Side-chain substitutions in a minibinder against a VRR-NUC domain-containing protein

The target is a VRR-NUC domain-containing protein from Eubacteriales.

Target sequence: MTELQHQQAVIKWSKQPHIREKWPLLKLLYHIPNERKCSEVMGRLLKLAGLKRGVPDLFLPVARGEYHGLYIEMKTPTGTTSDDQDWWIIELTDQGYFCEVCHGWQSAVRVLEWYMGLGHVD

Starting binder sequence: MSDLELKQAVRGATDAFRFYSGELEAYQRYLERIGGPKGDDPETRDLKKNIRESKNILKAKLAEQRRRAREKARYNN

A model of the two together, with the target as the first chain:
Amino acid sequence: MTELQHQQAVIKWSKQPHIREKWPLLKLLYHIPNERKCSEVMGRLLKLAGLKRGVPDLFLPVARGEYHGLYIEMKTPTGTTSDDQDWWIIELTDQGYFCEVCHGWQSAVRVLEWYMGLGHVD
Amino acid sequence: MSDLELKQAVRGATDAFRFYSGELEAYQRYLERIGGPKGDDPETRDLKKNIRESKNILKAKLAEQRRRAREKARYNN
């Protein structure tokens, strides 16, 4: 499976009726615009519109425990993070978000399940 | 290492990473202003090395913090 296919599997999992019934706020899980293959002109326009390299792939803007939200960087089982991705994870962690690099969609699902089980107030 | 010691180590590595990253950015702006070498002088190489080393330490410490956070919830359920 490609990295994109793993990401799609997480989104598909989050949309299942029994998952959405258990954790309704998973409706807020979304893909953050990041690097995309496109023409040089379109790439410049997207950067002018605020596209930034290395931003994590998925964001859940739901506070749980001590965290303001959850960021997920999707990787294949053998994938590694770039320097830009490492920088974003460092900065976002320092700002009070839980940030995880997930190798494969099942790993991301386990993190999401764990995160949604944390307390609402800490 | 305690959770507090780990938190302190994360803070220290974050400060080092930010310090050297800021130093490199400032030095690159200086070189650009004076028309100096592009990115392969000894000072640039030293700053990049320090950034890489502090980043690697920080990345490992953050991974350990995430591991401990997930383990605590598992044991408390």

Every structure and outcome described here comes from computation, and none has been measured.

1. What happens on changing the binder's arginine 18 to methionine? In the starting design, which is the parent here, this first-helix arginine forms salt bridges with the target's Glu91 and Asp94. The variant scores far below the parent and is dropped. It has no reliable modelled pose, but the likely cause is that methionine, though long and flexible, offers these acids no positive charge.

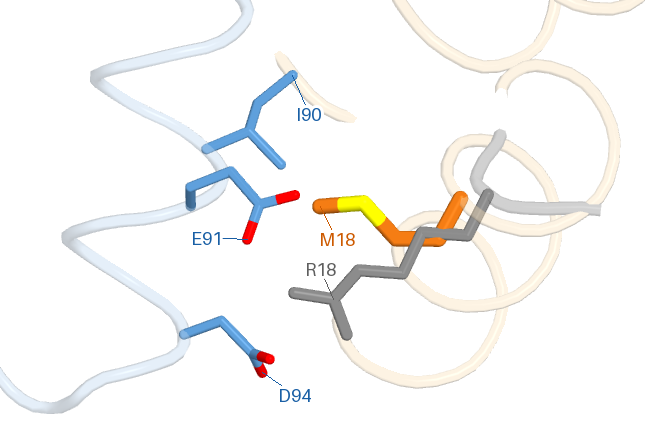
Arginine 18 to methionine, with the old side chain gray, the new one orange, and the target's Ile90, Glu91 and Asp94 blue. Dashes in these pictures mark polar contacts in a single prediction; the text follows the consensus of the predictions, so the two can differ.

2. Leucine 62, on the binder's second helix, rests against the target's Ile90; what follows from changing it to serine? Computed binding goes down sharply, so Leu62 stays. The variant cannot be placed with confidence. A small, polar serine probably leaves the hydrophobic side chain of Ile90 poorly covered.

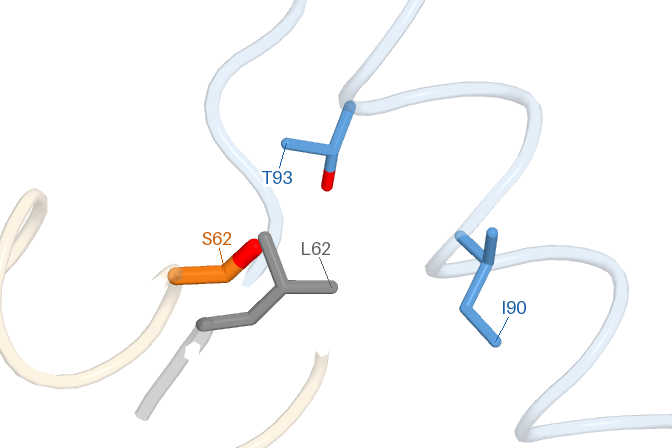
Leucine 62 to serine, beside the target's Ile90 and Thr93.

3. How does the substitution of arginine 70 to methionine fare? This second-helix arginine lies against the target's Phe98, Val111 and Trp114 and forms a salt bridge with Glu100. The variant scores about level with the parent and is not kept. Met70 retains the hydrophobic contacts but loses the salt bridge, and the binder's Arg11 also parts from the target's Asp94. This suggests that neither charge pair is essential.

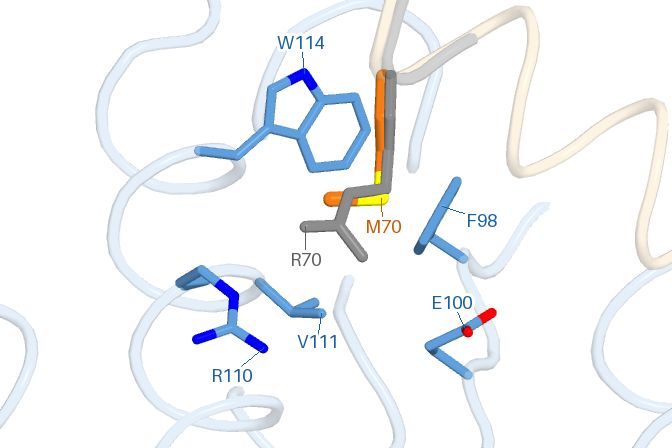
Arginine 70 to methionine, among the target's Phe98, Glu100, Arg110, Val111 and Trp114.

4. What is the effect of changing phenylalanine 17 to valine, where the binder's first helix meets the target's Trp87 and Ile90? The result is a much poorer predicted binder, and the parent stands. No dependable pose emerges. Valine is presumably too short to replace the ring, and its branched shape is also less suited to a helix.

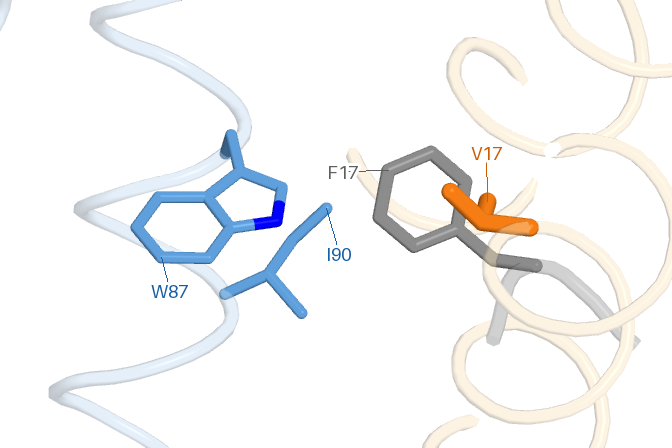
Phenylalanine 17 to valine, next to the target's Trp87 and Ile90.

5. Lysine 59, on the second helix, hydrogen bonds to the target's Thr81 and lies along Asp86, forming a salt bridge with it. What if it becomes asparagine? Computed binding falls steeply, and the lysine is retained. The new contacts are uncertain, but a short, neutral amide cannot supply the charge pairing and may not reach Thr81.

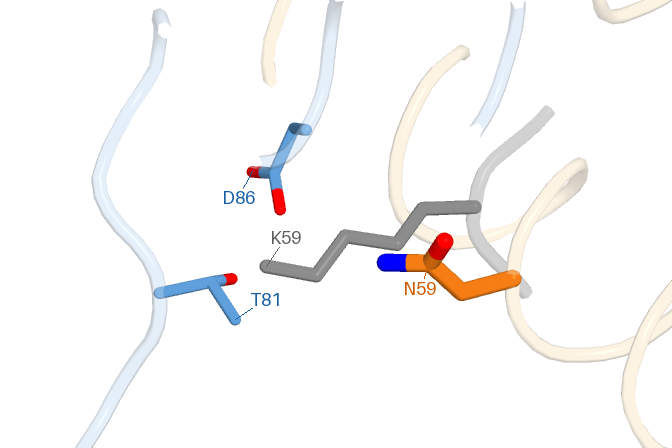
Lysine 59 to asparagine, with the target's Thr81 and Asp86.

6. How does changing phenylalanine 17 to leucine, in place of the ring that touches the target's Trp87 and Ile90, affect the design? This variant scores far below the parent and is set aside. Its position on the target is unresolved. Leucine is hydrophobic and favors helices, so its result alongside valine's points to a need for a broad aromatic surface.

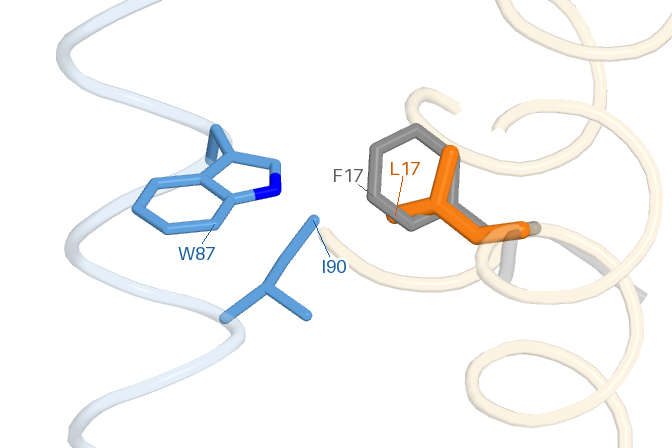
Phenylalanine 17 to leucine, overlaid on the parent's pose by the target's Trp87 and Ile90.

7. What comes of changing lysine 55 to asparagine? From the second helix, the lysine forms salt bridges with the target's Asp83 and Asp86 and leans on the latter. Predicted binding drops a long way, leaving the parent in place. Although there is no trustworthy pose to inspect, the loss of charge and reach beside these aspartates is a plausible cause.

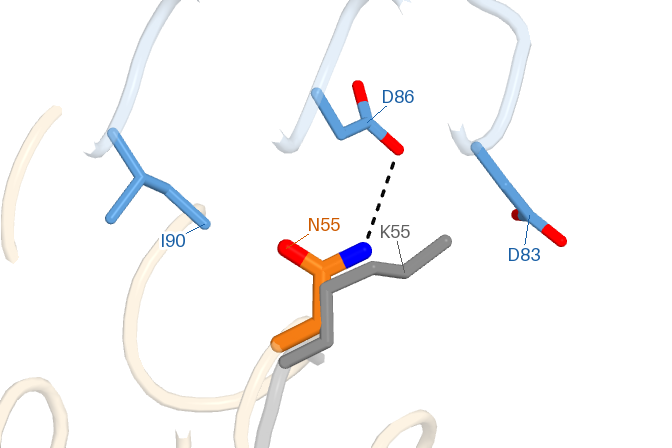
Lysine 55 to asparagine, near the target's Asp83, Asp86 and Ile90.

8. Arginine 66, on the second helix, lies against Phe98 and Glu100 in a target strand, with a hydrogen bond to the Cys99 backbone and a salt bridge to Glu100. What does changing it to asparagine do? The variant scores above the parent and becomes the new parent. Asn66 keeps the Phe98 contact and the backbone bond, and it hydrogen bonds to Glu100, while the binder's Arg70 loses its own salt bridge to that glutamate. A compact amide may fit the strand more neatly, with less flexibility to give up on binding.

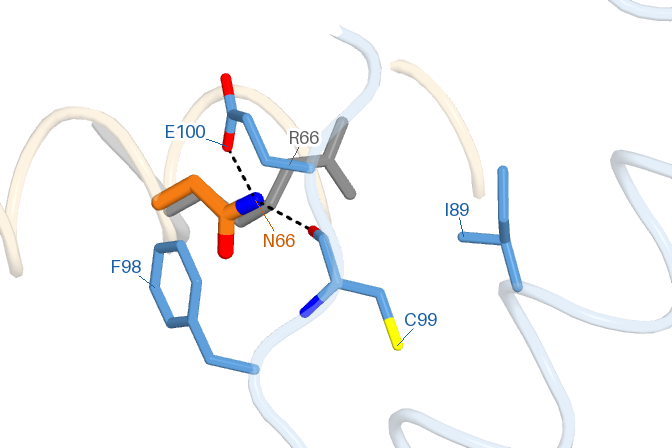
Arginine 66 to asparagine, with the target's Ile89, Phe98, Cys99 and Glu100.

9. Does changing arginine 74 to glutamate alter the prediction? This residue sits near the end of the binder's second helix and has no lasting contact with the target. Computed binding is essentially unchanged, and Arg74 stays. The glutamate finds no regular partner either, which probably explains why reversing the charge matters so little.

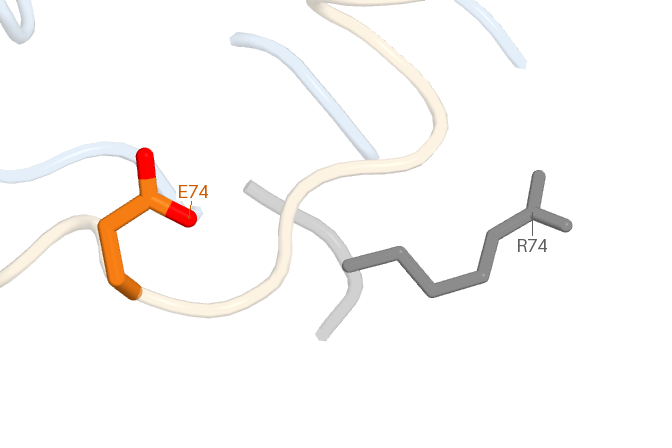
Arginine 74 to glutamate, with the parent overlaid on the variant's pose and no target residue close enough to draw.

10. Asparagine 66 touches the target's Phe98 and hydrogen bonds to Glu100 and the Cys99 backbone; how does the binder fare with phenylalanine there? It is a far poorer predicted binder, so Asn66 remains. The modelling gives no convincing placement. A phenyl ring cannot make the amide's hydrogen bonds, and it may also crowd the strand.

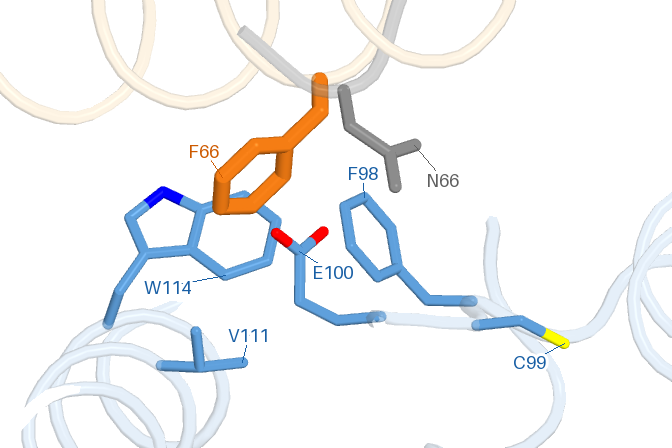
Asparagine 66 to phenylalanine, among the target's Phe98, Cys99, Glu100, Val111 and Trp114.

11. What results from changing lysine 55 to histidine, at the position that pairs with the target's Asp83 and Asp86? The variant scores far below the parent and is discarded. Its contacts cannot be assigned reliably. Like asparagine, histidine is shorter than lysine, and it is mostly uncharged at neutral pH, so both substitutions suggest that this site needs a long, positive side chain.

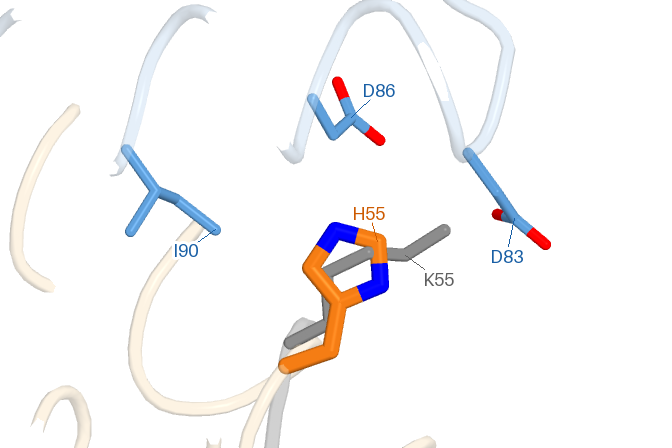
Lysine 55 to histidine, beside the target's Asp83, Asp86 and Ile90.

12. Leucine 58, on the second helix, sits against the target's Ile90. What happens when it becomes methionine? Computed binding goes down by a wide margin, and the leucine is kept. With no secure pose, the contacts do not explain so large an effect from so mild a substitution. Leucine's branched shape may matter as well as its hydrophobicity.

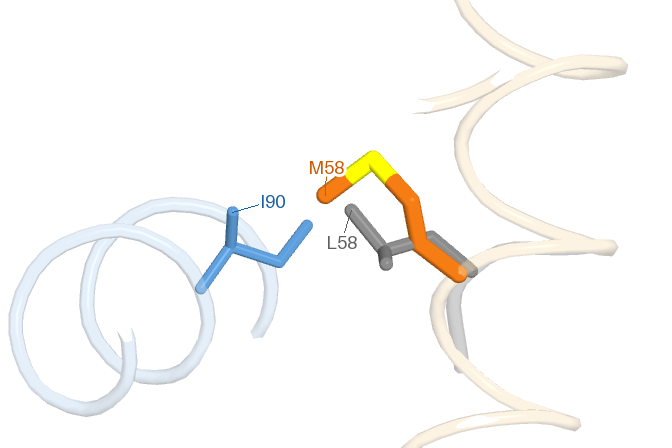
Leucine 58 to methionine, overlaid on the parent's pose next to the target's Ile90.

13. How does the design respond to changing asparagine 66 to tyrosine, replacing the amide that meets the target's Phe98, Cys99 backbone and Glu100? It becomes a much poorer predicted binder, and the parent is unchanged. The bound arrangement is uncertain. Tyrosine's hydroxyl can hydrogen bond, but it sits at the tip of a rigid ring that, like phenylalanine's, probably fits badly against the strand.

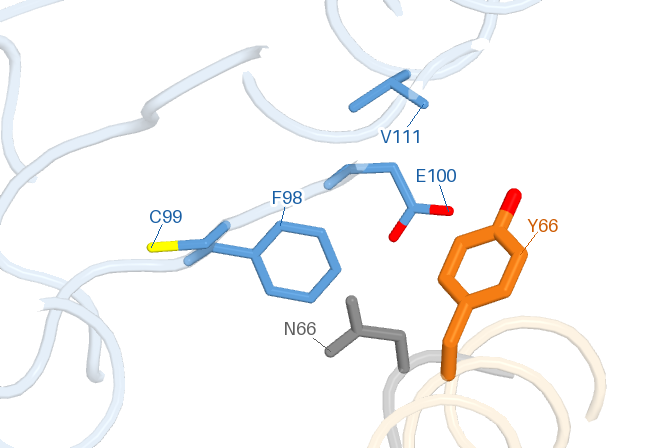
Asparagine 66 to tyrosine, overlaid on the parent's pose with the target's Phe98, Cys99, Glu100 and Val111.

14. What follows from changing phenylalanine 17 to tyrosine, where the binder lies against the target's Trp87 and Ile90? Computed binding goes up, and Tyr17 joins Asn66 in the parent. The new ring touches the same residues, consistent with the aromatic preference that valine and leucine suggest. The contacts do not account for the gain itself, since the hydroxyl shows no hydrogen bond to the target.

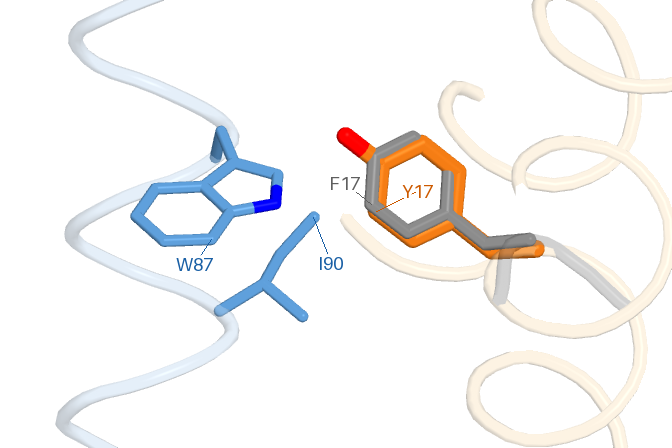
Phenylalanine 17 to tyrosine, with the target's Trp87 and Ile90.

15. In the current parent, arginine 70 touches the target's Phe98, Val111 and Trp114 and lies near the like-charged Arg110. What does changing it to tyrosine bring? The variant is a better predicted binder and takes over as parent. Tyr70 rests on Phe98 and Trp114 and hydrogen bonds to Glu100, though the Val111 contact is gone. Relief of charge repulsion may help. However, neutral methionine makes little difference in the starting design, where Arg70 still pairs with Glu100, so the ring and its hydroxyl may contribute too.

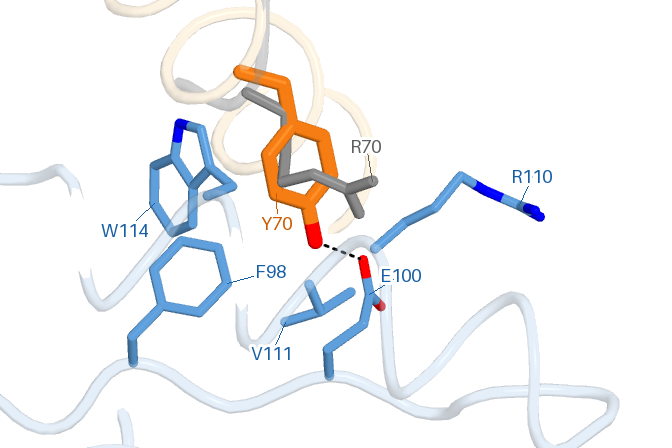
Arginine 70 to tyrosine, among the target's Phe98, Glu100, Arg110, Val111 and Trp114.

16. What is the effect of changing arginine 29 to aspartate, at a first-helix position with no consistent target contact? The variant scores about the same as the parent and is not carried forward. Asp29 does not engage the target either, so the charge at this position appears to matter little.

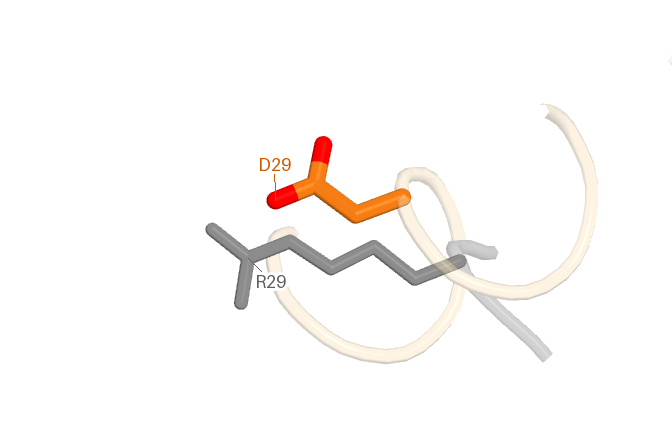
Arginine 29 to aspartate, with no target residue near enough to show.

The best design overall carries phenylalanine 17 to tyrosine, arginine 66 to asparagine and arginine 70 to tyrosine. It scores far above the starting design, and its interface is predicted with confidence.

Final binder sequence: MSDLELKQAVRGATDAYRFYSGELEAYQRYLERIGGPKGDDPETRDLKKNIRESKNILKAKLAEQNRRAYEKARYNN

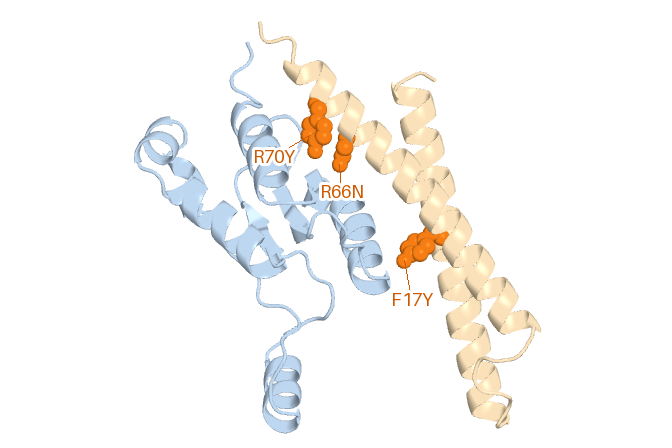
The whole final complex, with the target pale blue, the binder pale orange, and side chains that differ from the start as orange spheres.

Along the target's helix from Asp83 to Asp94, the predictions favor well-fitted hydrophobic residues flanked by long, positive side chains. Binder position 17 needs an aromatic ring against Trp87 and Ile90, with tyrosine the best of those tried, while Leu58 and Leu62 also cover Ile90. Around them, the binder's Arg18 pairs with Glu91 and Asp94, its Lys55 with Asp83 and Asp86, and its Lys59 with Asp86 and Thr81.

At the target's strand from Phe98 to Glu100, the predictions favor side chains that combine packing with hydrogen bonding. A compact asparagine at binder position 66 reaches the Cys99 backbone and Glu100. A tyrosine at 70 meets Phe98, Glu100 and nearby Trp114, which the binder's Ala69 and Ala73 also touch.

The substitutions to avoid, by these predictions, are those that remove the positive charge at 18, 55 or 59, put an aliphatic residue at 17, or place a bulky ring at 66, along with serine at 62 and even methionine at 58. Reversing the charge at 29 or 74, outside the contact surface, is expected to change little.